# Editing a minibinder against UPF0342 protein H9861_02490

The target is UPF0342 protein H9861_02490, from Lactobacillaceae.

Target sequence: MTVNIYDSVNQVASDLPKTQEFMGVQNAFAALKNDAVAFDLYEQFTGLQSKLQNAQAAGQQPAEEDMKQLQELAQKMGNMEAITNLMQAEQSLNQLLNDINSIILKPINDIYEK

Starting minibinder: SREAARKAVKQFVDWLAEQDWPFTFKITALFVLAQIIKVMFGELSSDEIVDLTVEALRESGGFSDDEIAELERNVRQELQVFDRLEALKKNQ

Folding the sequences together gives this model.
């Protein structure tokens, strides 16, 4: 007798958006989008990330001005409660995903335990 | 290059240690650093970046052992978030 594991996986995917951790990220991101100053900083941050990803893919080294921009963004973003709240919410969701993974992998680990 | 990453992380951490900021602000600043270093030095693993960050924090002299442990935990979790989001992009 075998089970279709994808039914269980699809049930997890259906339940995940109903968790407090998932809704916490949704609520934190919605709050960020409603804070015009914080959202502008967040967009500057994602823009810097994209710029540096493209430069790295092209074999380029970061410019000294990029390090100065990083310091300025870090200073401004650290003072934004909406950004801190989003980052903390993302970490909580990540911990939930880690817990789910550990539960799933335990039977595999048990195979190799004598 | 690992040495370039070490220099960049150390420069940032030394600057951060000199700031008279609340600890939670320094946590957020390290989140920003960790994501950018991962992008800038894509050849380094997340564990290597965490190790460089912890080394720099200890060398700075500006953080207690308890603070370094909390900062390490936060940086490691942030890099895991980054890795998961990058994995989602590759599956599209």
């Amino acid at each position: 007798m075998t089970v279709n594991i994808y039914d269980s996986v699809n049930q997890v995917a259906s339940d995940l958006p109903k968790t407090q951790e998932f809704m916490g990220v949704q609520n934190a991101f919605a709050a960020l989008k409603n804070d015009a100053v914080a959202f502008d900083l967040y967009e500057q941050f994602t823009g810097l990330q994209s710029k540096l990803q493209n430069a790295q893919a092209a074999g380029q080294q970061p410019a000294e001005e990029d390090m100065k921009q990083l310091q300025e963004l870090a200073q401004k973003m650290g003072n934004m409660e909406a950004i801190t709240n989003l980052m903390q919410a993302e970490q909580s969701l990540n911990q939930l995903l880690n817990d789910i993974n550990s539960i799933i992998l335990k039977p595999i680990n048990d195979i190799y335990e004598k | 290059s690992r040495e370039a990453a070490r220099k960049a992380v150390k420069q940032f951490v030394d600057w951060l240690a000199e700031q008279d900021w609340p600890f939670t602000f320094k946590i957020t600043a390290l989140f920003v650093l960790a994501q950018i270093i991962k992008v800038m030095f894509g050849e380094l693993s997340s564990d290597e970046i965490v190790d460089l960050t912890v080394e720099a924090l200890r060398e700075s002299g500006g953080f207690s052992d308890d603070e370094i442990a909390e900062l390490e935990r936060n940086v490691r979790q942030e890099l895991q978030v980054f890795d998961r989001l990058e994995a989602l992009k590759k599956n599209q």

Every structure and outcome described here is a computational prediction, and none comes from a laboratory measurement.

## The middle of helix 2

The first design puts isoleucine in place of Val32, a residue on the binder's helix 2 that rests against the target's Phe45, Ala74 and Met77. It comes out level with the start in the prediction, so the start remains the working design. Isoleucine keeps those partners and also reaches the target's Met87, while contacts elsewhere come and go. This hydrophobic patch seems to have room for an extra methyl group without rewarding it.

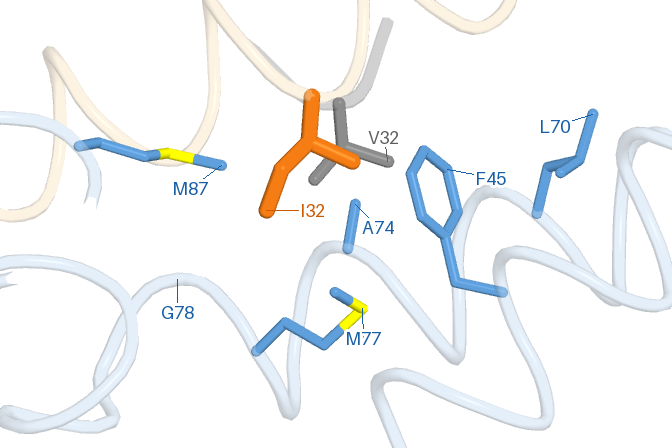
Isoleucine (orange) in place of the binder's Val32 (gray), with target residues in blue, including Phe45, Ala74, Met77 and Met87. In every panel, a dashed line is a polar contact in that particular model; the text goes by what most predictions agree on, which may be fewer bonds.

## Along helix 4

Next comes leucine in place of Arg84. On the binder's helix 4, this arginine hydrogen-bonds to the target's Asn94 and Asn98, including the backbone of Asn94, and lies against Leu97. The design comes out far behind in the prediction and is set aside. No reliable arrangement of the complex emerges, so there are no new contacts to inspect. A leucine side chain cannot donate hydrogen bonds, and the likely cost is the loss of a polar anchor.

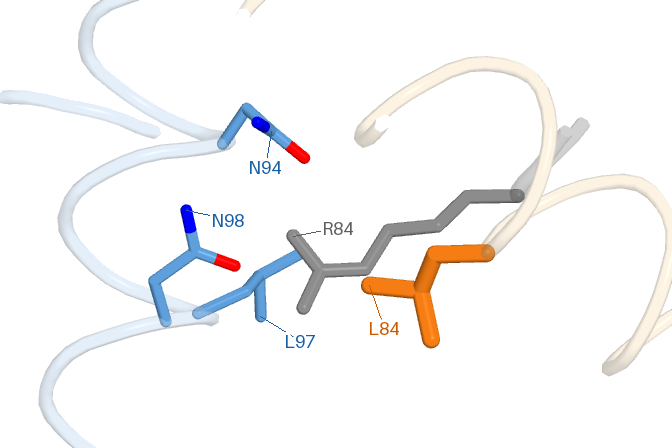
Leucine in place of Arg84, laid onto the working design's pose beside the target's Asn94, Leu97 and Asn98.

On the same helix, glutamate in place of Phe82 changes a residue that only grazes the target's Gln49. The prediction puts this design far behind the working design, and it is dropped. Again the binder cannot be placed with confidence. So slight a contact does not explain the result, though the ring may support the binder's own fold in a way that a charged side chain cannot.

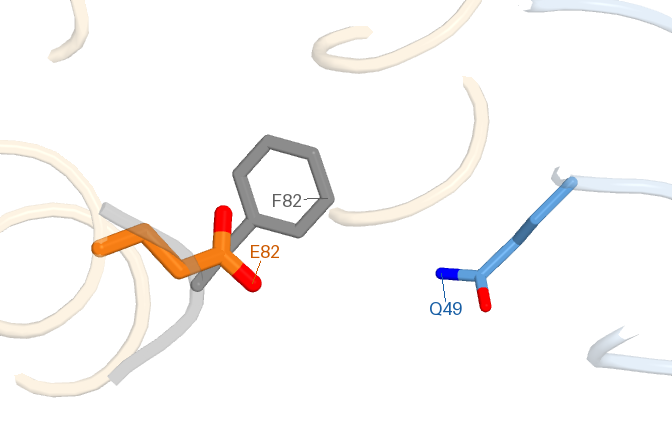
Glutamate in place of Phe82, superimposed on the working design's pose near the target's Gln49.

## Helix 2 and the target's Leu70 to Asn79

Early in the binder's helix 2, a design places glutamine in place of Phe25, whose ring lies against the target's Gly78 and Asn79. It comes out ahead in the prediction and becomes the working design. Glutamine still touches Gly78, and it hydrogen-bonds to Asn79 and to the backbone of the target's Gln75. With an amide and accessible backbone on offer, this part of the target probably suits a side chain bearing a polar group better than a wholly nonpolar ring.

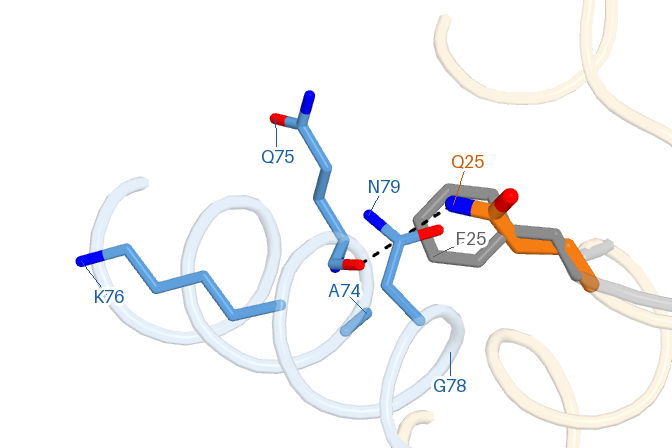
Glutamine in place of Phe25, with the target's Gln75, Gly78 and Asn79 among the residues shown.

The following edit is alanine in place of Leu33, a helix 2 residue in marginal contact with the target's Leu70. This design comes out far ahead in the prediction, and Ala33 joins Gln25 in the working design. Alanine settles against Leu70. The binder's Ala29 now meets the target's Ala74 and the binder's Asn74 gains a hydrogen bond to the target's Gln91, although the binder's Ile36 loses the target's Leu52. Leucine's particular shape may have kept the helix from seating well.

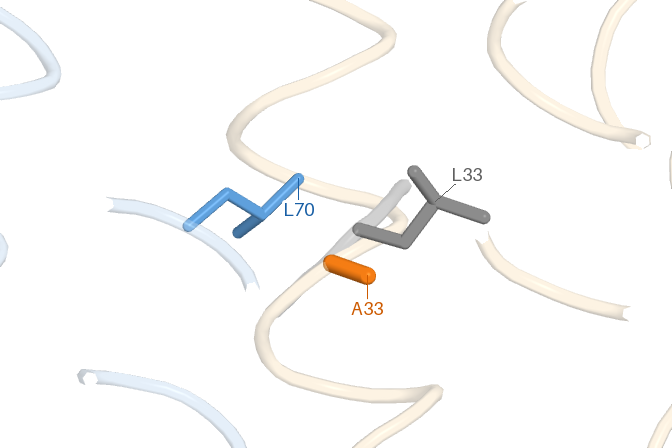
Alanine in place of Leu33, next to the target's Leu70.

## Polar positions on helix 4 and the loop

Threonine in place of Gln77 shortens a helix 4 side chain that touches the target's Gln91 and, in the working design, hydrogen-bonds to Gln95. The predicted result is about even, and Gln77 stays. Threonine keeps the Gln91 contact, gives up the bond to Gln95 and meets the target's Asn94. Elsewhere, the binder's Glu86 gains a hydrogen bond to the target's Gln53, so gains and losses may cancel.

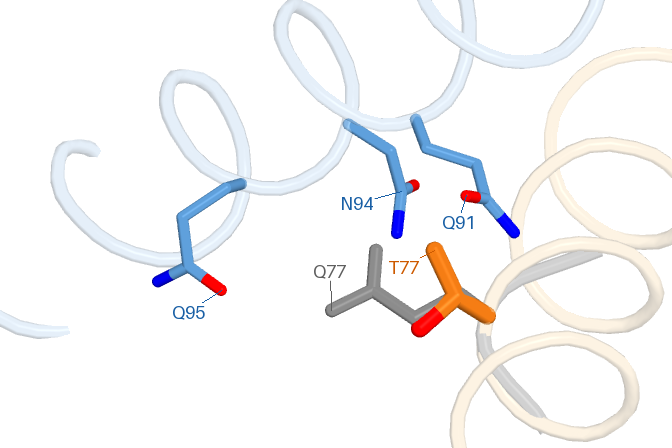
Threonine in place of Gln77, with the target's Gln91, Asn94 and Gln95.

In the binder's loop after helix 2, arginine in place of Glu43 reverses the charge of a residue that just brushes the target's Gln56. The design comes out neither ahead nor behind in the prediction, and the edit is left out. Arginine has the same faint contact, which suggests that the target hardly senses the charge here.

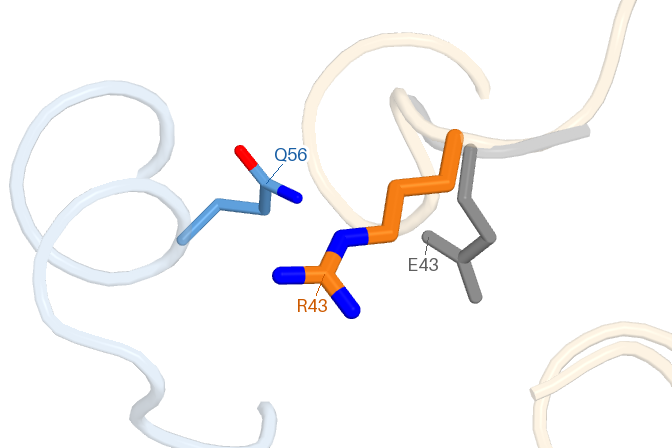
Arginine in place of Glu43, near the target's Gln56.

## Either side of the binder's Val32

Another design tries isoleucine in place of Ala33, the binder residue now resting on the target's Leu70. It finishes level in the prediction, so alanine is retained. Isoleucine touches the target's Ala74 instead, and contacts along the binder's helix 1 rearrange. Isoleucine is as large as leucine, so size alone cannot explain the earlier gain from alanine. Where the side chain branches, and thus where its bulk points, probably matters more.

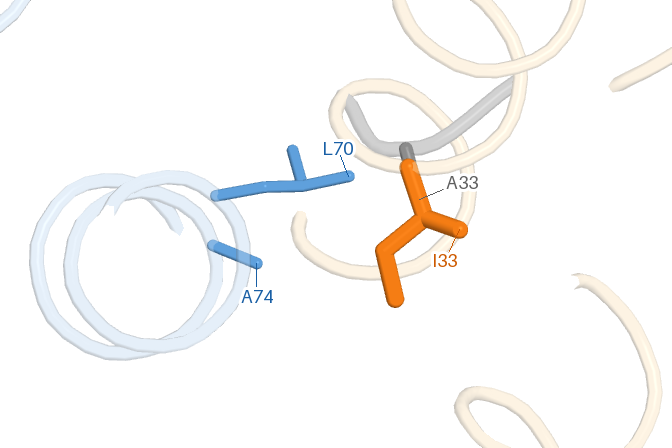
Isoleucine in place of Ala33, with the target's Leu70 and Ala74.

With leucine in place of Phe31, helix 2 exchanges an aromatic ring lying on the target's Met87 for a smaller aliphatic group. In the prediction this design comes out ahead, and Leu31 is carried forward with Gln25 and Ala33. Leucine keeps the Met87 contact. The target's Gln91 gains a hydrogen bond from the binder's Glu78 and loses one from the binder's Asn74, whose backbone bond persists. Leucine may fit more easily beside the methionine, but the contacts alone give no clear reason.

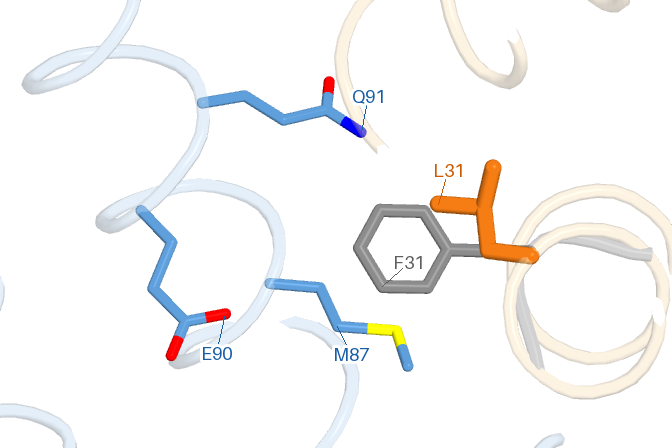
Leucine in place of Phe31, with the target's Met87, Glu90 and Gln91.

## Helix 1 and the loop, facing target glutamines

On the binder's helix 1, threonine in place of Trp15 removes a broad ring that lies across the target's Gln71 and Gln75. The prediction is essentially unchanged, and the working design keeps tryptophan. Threonine scarcely reaches Gln71, and the binder's Gln25 and Gln35 lose their hydrogen bonds to the target's Asn79 and Gln49. The ring may add little against these polar residues, or a new contact between the binder's Ile37 and the target's Leu70 may compensate.

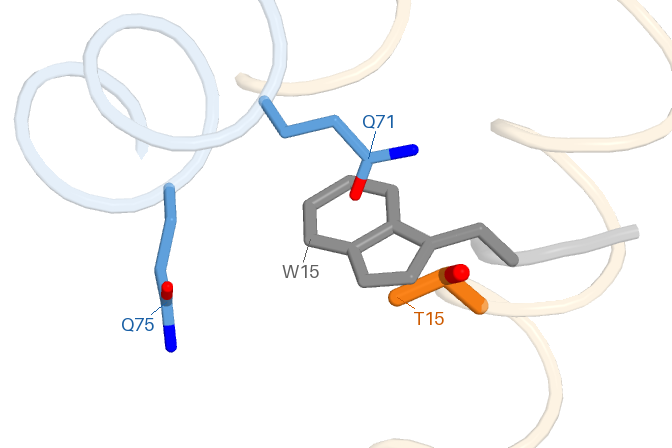
Threonine in place of Trp15, beside the target's Gln71 and Gln75.

Asparagine in place of Trp15 offers a small amide where the ring meets those same target glutamines. This design ties with the working design in the prediction and is not adopted. Asparagine only skims Gln71, and the binder's Ile37 again picks up the target's Leu70. Taken together, the replacements suggest that a large side chain can sit in an interface without being essential to it.

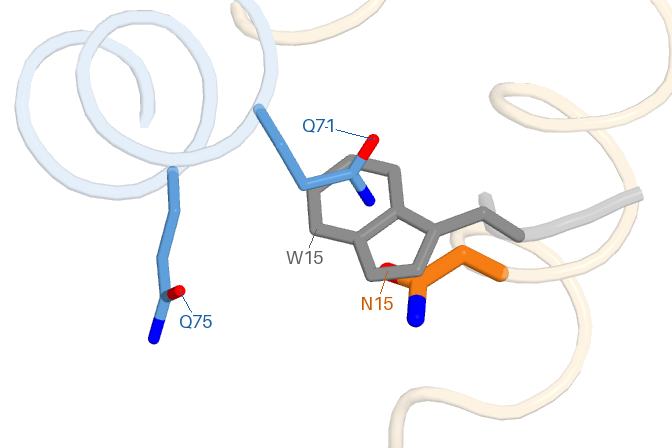
Asparagine in place of Trp15, beside the target's Gln71 and Gln75.

Back in the loop, asparagine in place of Glu43 removes the charge from the binder residue at the fringe of the target's Gln56. The design comes out even in the prediction, and Glu43 remains. Asparagine is just as loosely engaged. Negative, positive and neutral side chains all fare alike here, probably because none makes a substantial contact.

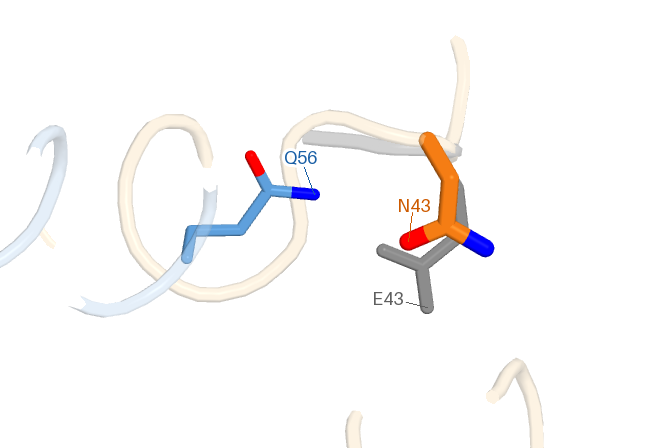
Asparagine in place of Glu43, near the target's Gln56.

## Around the hydrophobic patch

Glutamate in place of Gln35 adds a charge to helix 2, where the glutamine leans on the target's Phe45 and hydrogen-bonds to Gln49. The prediction shows no real difference, and the edit is not kept. Glutamate preserves both interactions. It has nearly the shape of glutamine and can accept a hydrogen bond from the target's amide, which likely makes it an adequate substitute.

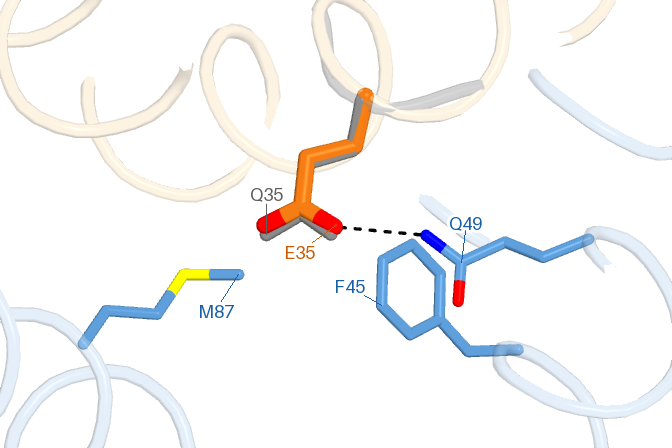
Glutamate in place of Gln35, with the target's Phe45, Gln49 and Met87.

The next design has methionine in place of Phe12, a helix 1 residue that sits against the target's Leu70, Gln71 and Ala74. It comes out level in the prediction, leaving the working design as it is. Methionine holds on to Leu70 and Gln71 and trades Ala74 for the target's Met67. A flexible hydrophobic chain appears to cover this surface about as well as a ring does.

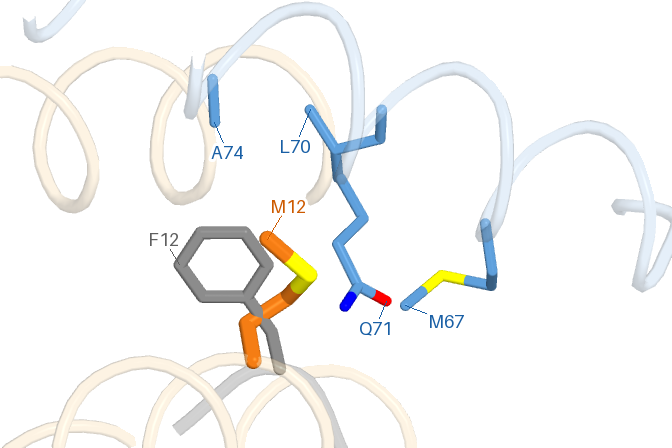
Methionine in place of Phe12, with the target's Met67, Leu70, Gln71 and Ala74.

Leucine in place of Gly42 adds a side chain at a binder loop position that hardly reaches the target's Gln56. Neither design comes out ahead in the prediction, so glycine stays. Leucine does make a fuller contact with Gln56. A hydrophobic group laid against a polar residue at the rim, however, probably buries too little nonpolar surface to matter.

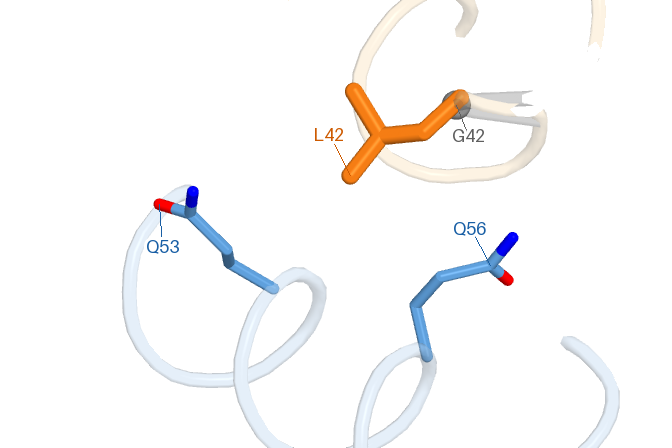
Leucine in place of Gly42, with the target's Gln53 and Gln56.

## The contact face of helix 2

Lysine in place of Val32 brings a long, charged side chain to the binder position that meets the target's Phe45, Ala74 and Met77. This design comes out behind in the prediction, and valine is kept. Lysine touches Phe45, Met77 and Met87 but loses Ala74. The hydrogen bonds from the binder's Gln35 to the target's Gln49 and from the binder's Asn74 backbone to the target's Gln91 also disappear. Since isoleucine is tolerated here, the likely penalty is that of burying a charge among hydrophobic residues.

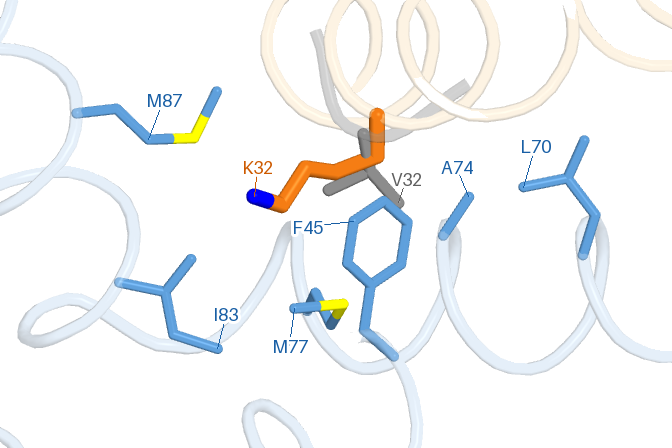
Lysine in place of Val32, among target residues including Phe45, Ala74, Met77 and Met87.

Tyrosine in place of Gln25 returns a ring to the binder position that touches the target's Gly78 and hydrogen-bonds to Asn79. The two designs are about equal in the prediction, and Gln25 stays. Tyrosine lies against both target residues without the hydrogen bond, so that bond seems dispensable and a ring acceptable. Glutamine and tyrosine both have a polar tip that phenylalanine lacks, which may be what suits this site.

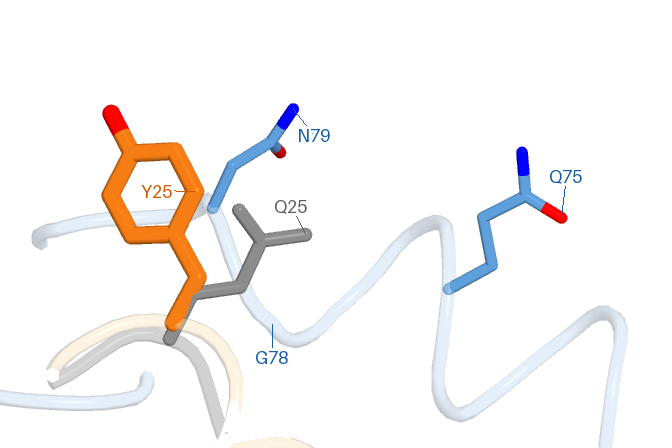
Tyrosine in place of Gln25, with the target's Gln75, Gly78 and Asn79.

Leucine in place of Ile36 moves a branch point in the binder side chain that nestles among the target's Phe45, Leu48, Gln49 and Leu70. The design draws level in the prediction and is not carried forward. Leucine keeps all those partners and adds the target's Leu52, while the binder's Gln35 loses its hydrogen bond to Gln49. The pocket appears to accept either hydrophobic shape.

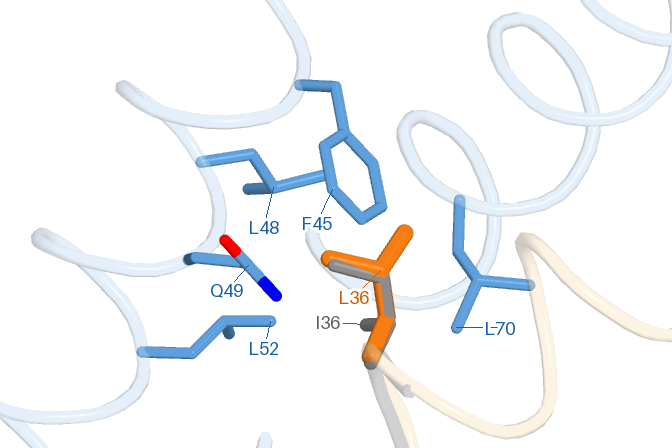
Leucine in place of Ile36, with the target's Phe45, Leu48, Gln49, Leu52 and Leu70.

Tryptophan in place of Ala29 sets a large ring where the binder's methyl group meets the target's Ala74. The design comes out far behind in the prediction, and alanine stays. Tryptophan reaches the target's Phe45, Met77 and Met87 as well as Ala74, but the binder shifts on the target. Its Gln25 loses the hydrogen bond to Asn79, its Thr28 leaves Gly78 and its Phe12 leaves Ala74. The ring probably acts as a wedge, gaining contacts of its own at the expense of the overall fit.

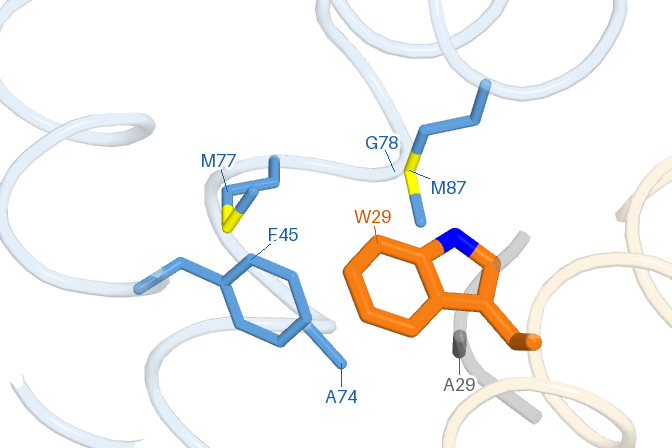
Tryptophan in place of Ala29, with the target's Phe45, Ala74, Met77, Gly78 and Met87.

## The whole interface

The best design overall has glutamine in place of Phe25, leucine in place of Phe31 and alanine in place of Leu33. It comes out far ahead of the start in the prediction, and its interface is modelled with confidence.

Final sequence: SREAARKAVKQFVDWLAEQDWPFTQKITALLVAAQIIKVMFGELSSDEIVDLTVEALRESGGFSDDEIAELERNVRQELQVFDRLEALKKNQ

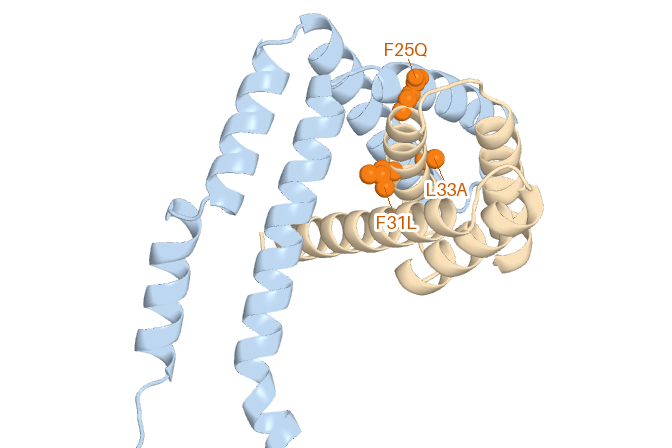
The whole final complex, with the target in pale blue, the binder in pale orange and the binder's edited Gln25, Leu31 and Ala33 side chains as orange spheres.

The predictions favor a binder whose helix 2 lies closely along the target's hydrophobic surface around Phe45, Leu70, Ala74, Met77 and Met87. Medium aliphatic side chains suit that face of the binder: valine or isoleucine at 32, isoleucine or leucine at 36, and leucine over phenylalanine at 31. Alanine is favored over tryptophan at 29, and alanine or isoleucine over leucine at 33. At binder position 25, facing the target's Gly78 and Asn79, glutamine and tyrosine serve about equally well.

On helix 4, the predictions favor keeping Arg84, with its hydrogen bonds to the target's Asn94 and Asn98, and Phe82, possibly for the binder's own structure. Binder positions 12, 15, 35, 42, 43 and 77 tolerate the replacements tried without benefiting from them. The edits to avoid, on these predictions, are a charged lysine at 32, a bulky ring at 29, a return to leucine at 33, glutamate at 82, and a nonpolar leucine in place of Arg84.